# Fitting a minibinder to an NADH:FAD oxidoreductase

A methionine sits on a strand of this target, offering a flexible, oily side chain in a site otherwise rich in serines, asparagines and glutamates. The target is an NADH:FAD oxidoreductase from Alphaproteobacteria, and its designed partner is an 83-residue minibinder. Every structure and outcome here is a computational prediction, with no laboratory measurement behind it.

Target sequence: MGSIIRKKRDNIDISTFWNAIGHRPSGITLVTANGENGSAGFLALSTAHVTATPPTMLVSIEKKTSALKAILESNHFAINILPLGTEELVNSFAGKGDLKGAERFDPKLWTIMSSGAPIYNSAVMAMDCMVEEVIERKSVSIVIGQVIDLLINQDQSAIIYYKGNYRSLPEKN

Starting binder: MELSKEEKVRAAIEALRSYLENAETPQDRARGFARVGRRVLEAFSDPDEAIALLERLLEIAPDDNPARVHFESSLELAARRRR

Predicted structure:
């Protein structure tokens, strides 16, 4: 057995919480919307399905996140799972690099489906959602959306986020 | 001076037609449809009046997915207010 770290209630500080979240392997998710001042997006670890009947997703979003304004103005959002080879795009939305705001949405790489939310053409998977409900909790808004369109790109491989690092899955023989 | 019901209806229809005719990109059109739907919900506190106008906007809008989905979403929100 390896080392076990356990923290209780008041001893769970912010960095410990995010470290624990980082131990869940996940895809790199870019949540996007097309607001009054252009397209916006943010990297999200907080997406989850709600139900399949009808297809429904949620995203938990810090209220200070600029993309939240775009989501609420447009009443839509898209969930884009990013493929291998898009690490520069990931860094751009993480606040690194020279591109800012709507400049990050190259029209050769981004399209729309039904709602007008930005859809990454080469996404591993993208879900196009209309906002159904917004629930306020502390510093976040939980945005619930019905999936009205989607794509799955069976030929794309995902970037995996795990223990603070970007990783790839090995190819099958 | 507050706009009359008829003036509010006319303004919504003219805004929709302007986005249909003048939007530079599909993204701009979709943004316009979302804005019109939201403004109808804000302008008409009576849900039945909002629903009637949104149904008219659906009849005017082109048969593409962004117009339909945004106005149907706004219709659902108006219907929830009725309850």
């Amino acid at each position: 057995m390896g080392s076990i770290i356990r923290k209780k209630r008041d001893n769970i500080d912010i960095s410990t919480f995010w470290n624990a979240i980082g131990h869940r392997p996940s895809g790199i998710t870019l949540v996007t919307a097309n607001g009054e001042n252009g397209s916006a997006g943010f990297l999200a670890l907080s997406t989850a399905h709600v139900t399949a009947t009808p297809p429904t997703m949620l995203v938990s979003i810090e209220k200070k996140t600029s993309a939240l304004k775009a989501i609420l103005e447009s009443n839509h959002f898209a969930i884009n799972i990013l493929p291998l080879g898009t690490e520069e795009l990931v860094n751009s939305f993480a606040g690194k690099g020279d591109l800012k705001g709507a400049e990050r949405f190259d029209p050769k790489l981004w399209t729309i489906m039904s709602s007008g939310a930005p859809i990454y053409n080469s996404a591993v998977m993208a879900m196009d959602c209309m906002v159904e409900e917004v629930i306020e909790r502390k510093s976040v808004s939980i945005v619930i959306g019905q999936v009205i369109d989607l794509l799955i790109n069976q030929d794309q491989s995902a970037i995996i986020y795990y223990k603070g690092n970007y990783r790839s899955l090995p190819e099958k023989n | 001076m507050e706009l009359s019901k008829e003036e509010k209806v006319r303004a919504a229809i003219e805004a929709l037609r302007s986005y249909l005719e003048n939007a530079e990109t599909p993204q701009d059109r979709a943004r316009g449809f979302a804005r019109v739907g939201r403004r109808v919900l804000e302008a008409f506190s009576d849900p039945d009046e909002a629903i009637a106008l949104l149904e008219r906007l659906l009849e005017i809008a082109p048969d593409d997915n962004p117009a339909r989905v945004h106005f149907e979403s706004s219709l659902e929100l108006a219907a929830r207010r009725r309850r």

The binder presents two helices to the site. Helix 2 lies against target Asn34, Glu36, Ser74 and Ile112. Helix 4 covers the methionine, target Met130, and reaches from target Ser114 to Glu132. A script picks the mutations, and each trial applies them to the best binder so far, the current lead.

## Trial 1: Ala30 to Glu, Ser73 to Thr

Changing Ala30 to Glu and Ser73 to Thr gives a design that scores below the start. Binder Ala30 grazes target Ser115 and Gly116, while binder Ser73 hydrogen-bonds to target Asn75. The variant cannot be placed reliably, and either the added charge or the added branching could be responsible.

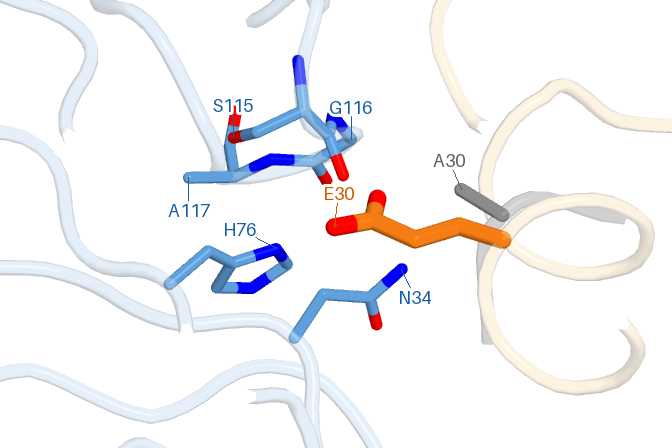
Ala30 to Glu is overlaid on the earlier pose, with the old side chain gray, the new one orange, and target residues including Ser115 and Gly116 blue. Throughout, dashed lines are the polar contacts of just the one model drawn; the discussion ignores those that don't recur across predictions.

## Trial 2: Arg80 to Ser

Arg80 to Ser ranks worse than the starting design. From helix 4, the arginine donates a hydrogen bond to the backbone of target Glu132. With serine, the binding position becomes uncertain, so it is unclear whether losing that bond explains the drop.

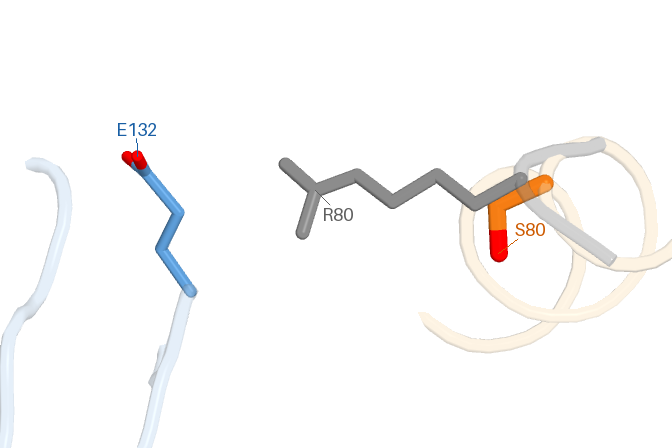
Arg80 to Ser is shown beside target Glu132.

## Trial 3: Gln27 to Lys

Gln27 to Lys comes out behind in the prediction. This helix 2 glutamine rests on target Ile112 and makes a backbone hydrogen bond to target Asn34. Lysine keeps the same backbone, so its charge or length may be the trouble, though there is no dependable pose to check.

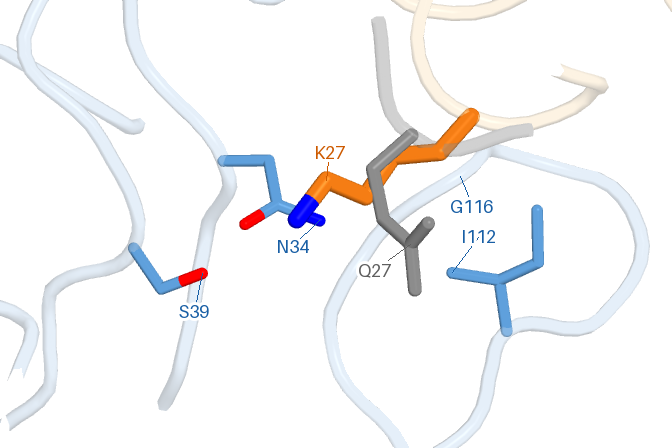
Gln27 to Lys appears with target Asn34, Ser39, Ile112 and Gly116.

## Trial 4: Asn65 to His, Leu77 to Met

Together, Asn65 to His and Leu77 to Met score above the start, and both helix 4 mutations enter the current lead. The histidine keeps the asparagine's hydrogen bond to target Ser114 and also packs against that residue. The leucine only brushes target Asn75, whereas the methionine brushes Val131 too. Nearby, binder Ser73 gains contact with target Met130. This trial alone cannot divide the credit.

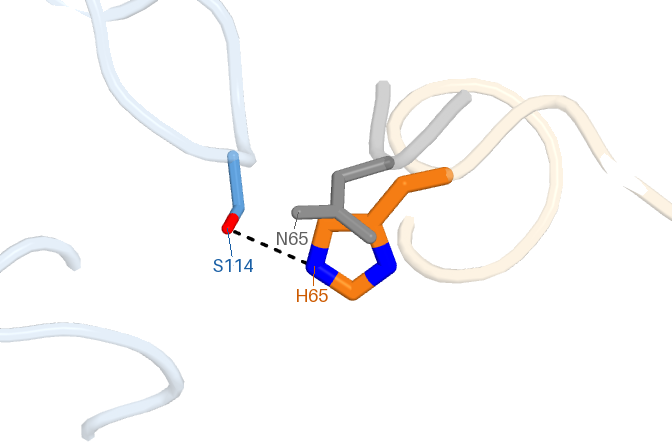
Asn65 to His is shown next to target Ser114.

## Trial 5: Met77 to Leu

Reverting Met77 to Leu is disfavored by the calculation. The methionine's light contacts with target Asn75 and Val131 give way to an uncertain pose. Since binder His65 is still present, this isolates a contribution from Met77, which stays. Its unbranched chain may adapt to the target strand more easily than leucine can.

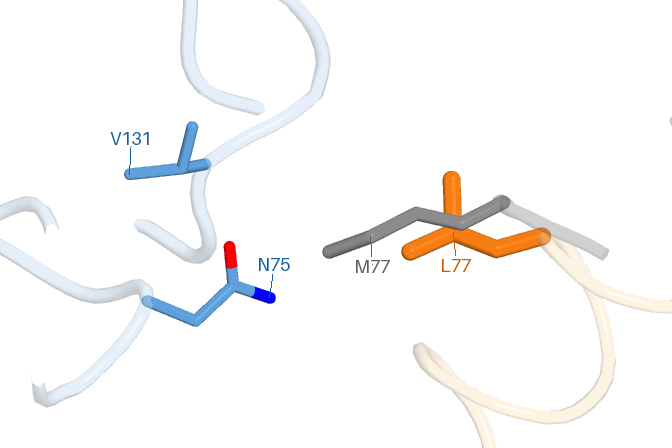
Met77 to Leu appears with target Asn75 and Val131.

## Trial 6: Pro26 to Phe, Arg38 to Ile

With Pro26 to Phe and Arg38 to Ile, the design ranks far worse than the current lead. The proline sits against target Ile112, and the arginine forms a salt bridge with target Glu36 and a hydrogen bond to the Glu73 backbone. An isoleucine side chain can make neither bond, but the variant has no reliable placement, and the bulky phenylalanine may also contribute.

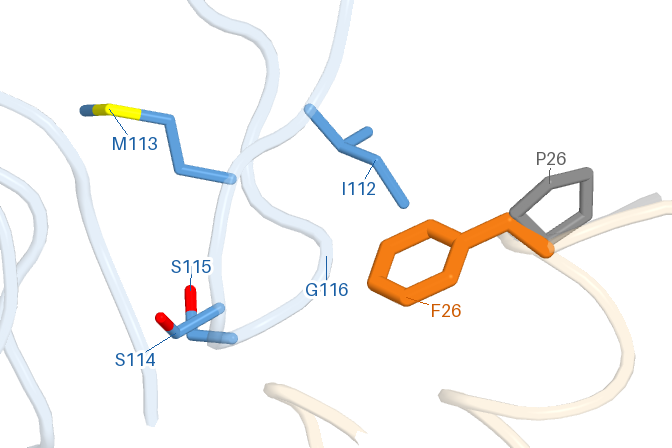
Pro26 to Phe is overlaid on the earlier pose, beside target Ile112 through Gly116.

## Trial 7: Glu24 to Lys, Arg31 to Leu

Glu24 to Lys with Arg31 to Leu comes out ahead, and both are carried forward. Binder position 24 lies in a loop and makes no lasting target contact in either form. At position 31, arginine's hydrogen bonds to target Asn34 and the Gly35 backbone are exchanged for leucine packing against target Gly35, Glu36, Glu73 and Ser74. Even polar residues have carbon surfaces that a leucine can cover.

The neighboring contacts shift too. Binder Arg35 now packs against target Glu36, while binder Arg38 loses its salt bridge there and gains a hydrogen bond to the target's Leu72 backbone. Binder Pro26 eases off target Ile112. Leu31 looks the likelier cause of the gain, but it is not tested alone.

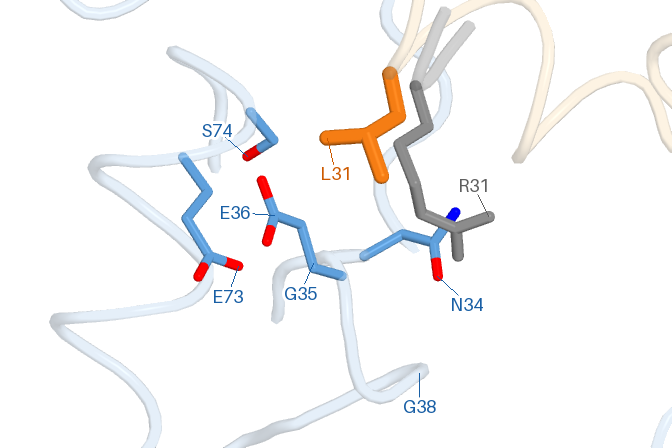
Arg31 to Leu is shown among target residues including Gly35, Glu36, Glu73 and Ser74.

## Trial 8: Glu76 to Leu

Glu76 to Leu scores far below the current lead. The helix 4 glutamate only skims target Gln146, whereas leucine presses against target Met130, Glu132 and Gln146. Binder Ser73 and Met77 also gain contacts with target Val131, and binder Arg80 adds a salt bridge to target Glu133. These contacts do not explain the loss: a busier interface can still rank worse.

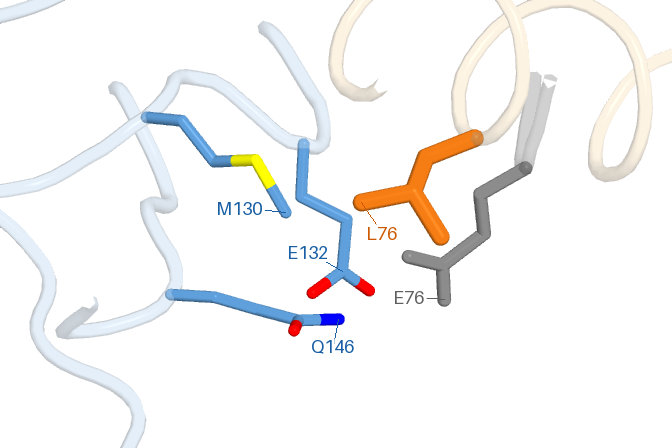
Glu76 to Leu appears with target Met130, Glu132 and Gln146.

## Trial 9: Gln27 to Tyr, Val69 to Phe

The design carrying Gln27 to Tyr and Val69 to Phe is expected to be a much weaker binder. The glutamine lies against target Asn34 and Ile112, and the valine against target Ser114 and Ile148. No convincing arrangement emerges for the variant, perhaps because one or both spots lack room for a ring.

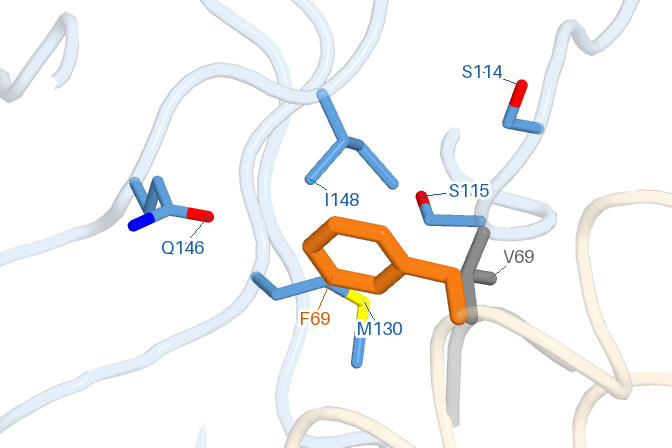
Val69 to Phe is overlaid on the earlier pose, near target Ser114, Met130 and Ile148.

## Trial 10: Arg38 to Tyr

Arg38 to Tyr is strongly disfavored by the calculation. The helix 2 arginine lies along target Glu73 and hydrogen-bonds to the backbones of target Leu72 and Glu73. Tyrosine leaves the pose unresolved, plausibly because its lone hydroxyl cannot replace arginine's fan of hydrogen-bond donors.

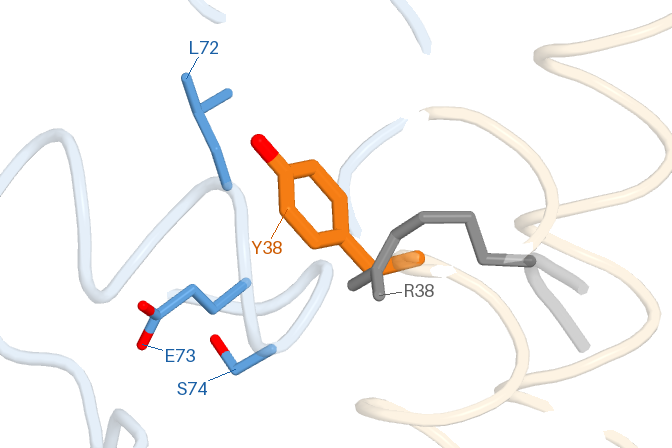
Arg38 to Tyr is shown beside target Leu72, Glu73 and Ser74.

## Trial 11: Ala30 to Tyr

Ala30 to Tyr ranks worse than the current lead. Where alanine just reaches target Ser115 and Gly116, the ring packs against both and against Ile112. However, binder Gln27 loses its packing with target Ile112, and binder His65 and Val69 lose theirs with target Ser114. The tyrosine seems to gain its place at its neighbors' expense.

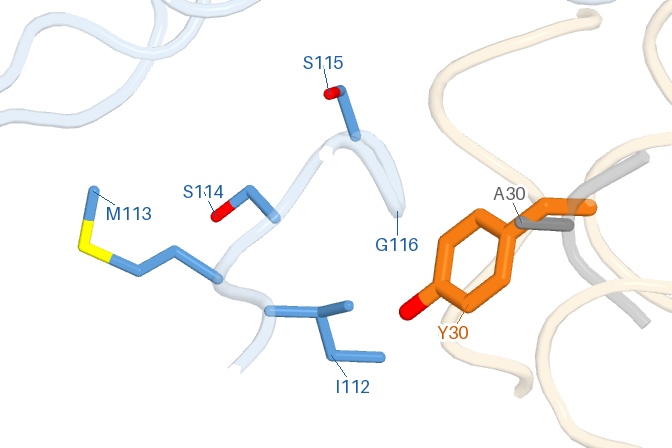
Ala30 to Tyr appears alongside target Ile112 through Gly116.

## Trial 12: Ala34 to Met

Mutating Ala34 to Met puts the design behind in the prediction. Alanine sits against target Ser74, and methionine extends that contact to target Glu73, which binder Leu31 stops touching. Binder Pro26 and Pro66 gain packing with target Ile112 and Ser114, respectively. Competition with Leu31 may outweigh those additions.

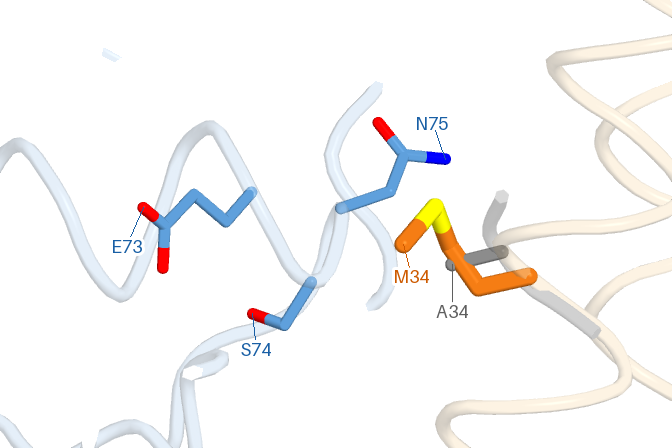
Ala34 to Met is shown with target Glu73, Ser74 and Asn75.

## Trial 13: Arg38 to Val, His70 to Phe

Arg38 to Val plus His70 to Phe scores far below the current lead, with no trustworthy pose. Valine cannot reproduce the arginine's hydrogen bonds to target Leu72 and Glu73. Phenylalanine might cover target Met130 as the histidine does, but it has no side-chain donor for the target's Ser115 backbone. Either loss could matter.

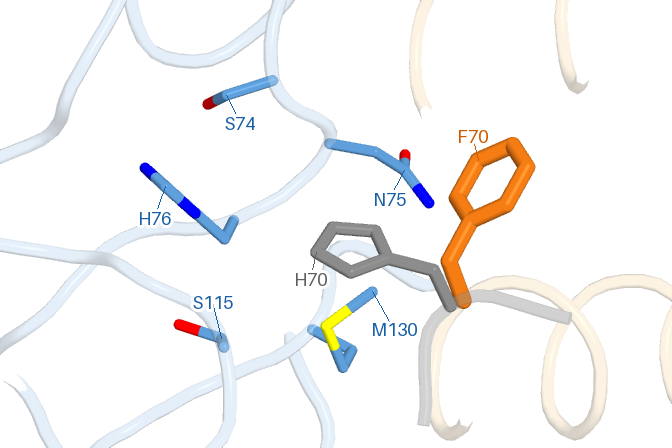
His70 to Phe is overlaid on the earlier pose, among target residues including Ser115 and Met130.

## Trial 14: Pro26 to Leu, Gln27 to Asn

Combining Pro26 to Leu and Gln27 to Asn leaves the design far behind. The proline lightly touches target Ile112, and the glutamine rests on target Asn34 and Ile112. The variant's position is uncertain. Removing proline may alter the start of helix 2, or asparagine may be too short.

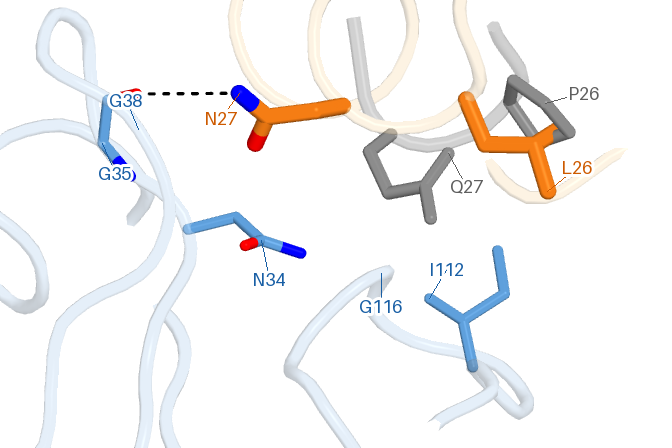
Pro26 to Leu and Gln27 to Asn appear near target Asn34, Gly35 and Ile112.

## Trial 15: Arg35 to Ser, Arg80 to Met

Arg35 to Ser with Arg80 to Met yields a much weaker predicted binder. Both arginines form salt bridges in the current lead, Arg35 with target Glu36 and Arg80 with target Glu132. The neutral replacements give no settled pose. Losing positive charge opposite these glutamates is a plausible cause, though the two effects are not separated.

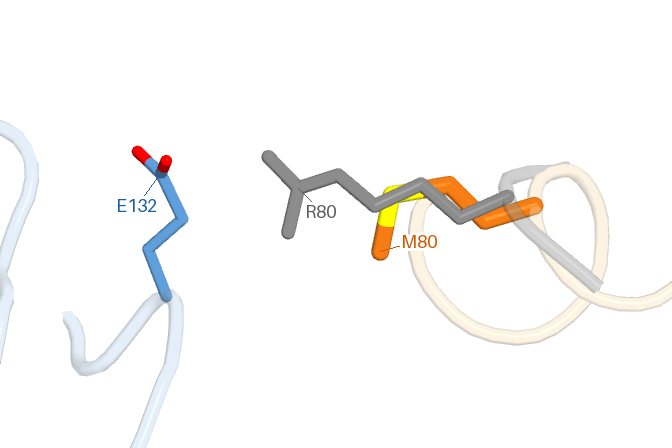
Arg80 to Met is shown next to target Glu132.

## Trial 16: Pro66 to Met

Pro66 to Met ranks far better and joins the current lead. The proline only grazes target Ser114, while methionine runs lightly along target Ile112 through Gly116. Binder Pro26 regains its packing against target Ile112, and binder Ser73 gains a hydrogen bond to the target's Val131 backbone. Such light contacts hardly explain so large a gain, so releasing proline's backbone constraint may also help helix 4 settle.

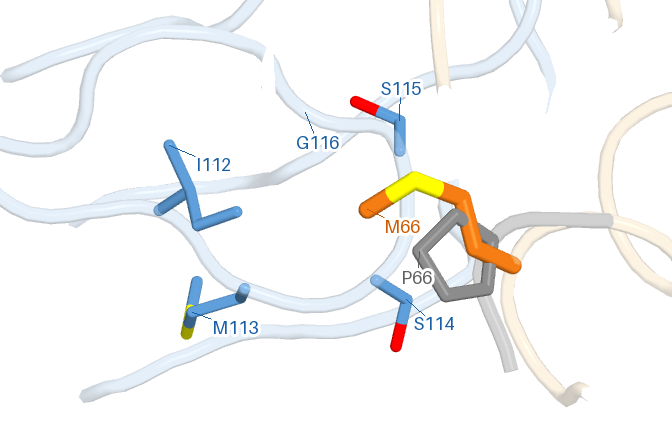
Pro66 to Met appears alongside target Ile112 through Gly116.

## Trial 17: Arg80 to Asn

Arg80 to Asn scores about level with the current lead, which keeps its arginine. That side chain engages target Glu132 through packing, a salt bridge and a hydrogen bond to its backbone, whereas asparagine makes no persistent contact. These interactions appear dispensable here. Serine's poorer showing in trial 2 may reflect the different side chain or the earlier design.

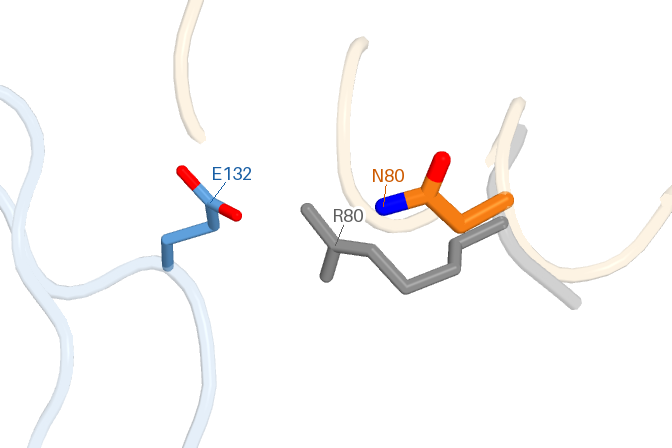
Arg80 to Asn is shown beside target Glu132.

## What this target wants

The best design comes from trial 16 and ranks far better than the start. It carries Glu24 to Lys, Arg31 to Leu, Asn65 to His, Pro66 to Met and Leu77 to Met, and its interface is predicted with confidence.

Final binder: MELSKEEKVRAAIEALRSYLENAKTPQDRALGFARVGRRVLEAFSDPDEAIALLERLLEIAPDDHMARVHFESSLEMAARRRR

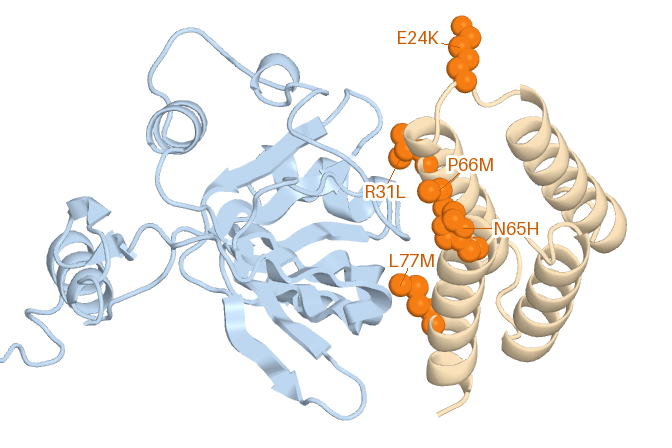
The final complex shows the target in pale blue and the binder in pale orange, with side chains that differ from the start as orange spheres.

On binder helix 2, the predictions favor designs with Pro26 and Gln27 against target Ile112, a leucine at 31 over target Gly35, Glu36 and Ser74, and small residues at 30 and 34. Binder Arg35 supplies positive charge opposite target Glu36, and binder Arg38 supplies hydrogen-bond donors for the backbone of target Leu72 and Glu73.

On binder helix 4, they favor flexible methionines at 66 and 77, each supported by a single-mutation comparison. Binder His65 rests on target Ser114. Binder Val69, His70 and Ser73 surround target Met130, the latter two adding hydrogen bonds nearby. Position 76 fares much better as glutamate than as leucine, while position 80 tolerates asparagine in the final design.

The predictions argue against enlarging the alanines at binder positions 30 and 34 and against the replacements tried for Gln27 and Arg38. Every variant that adds a phenylalanine or tyrosine also falls behind, although several carry a second mutation. Overall, the calculation favors aliphatic side chains at selected spots and a preserved set of hydrogen bonds to the target backbone from Arg38, His70 and Ser73, rather than extra contact for its own sake.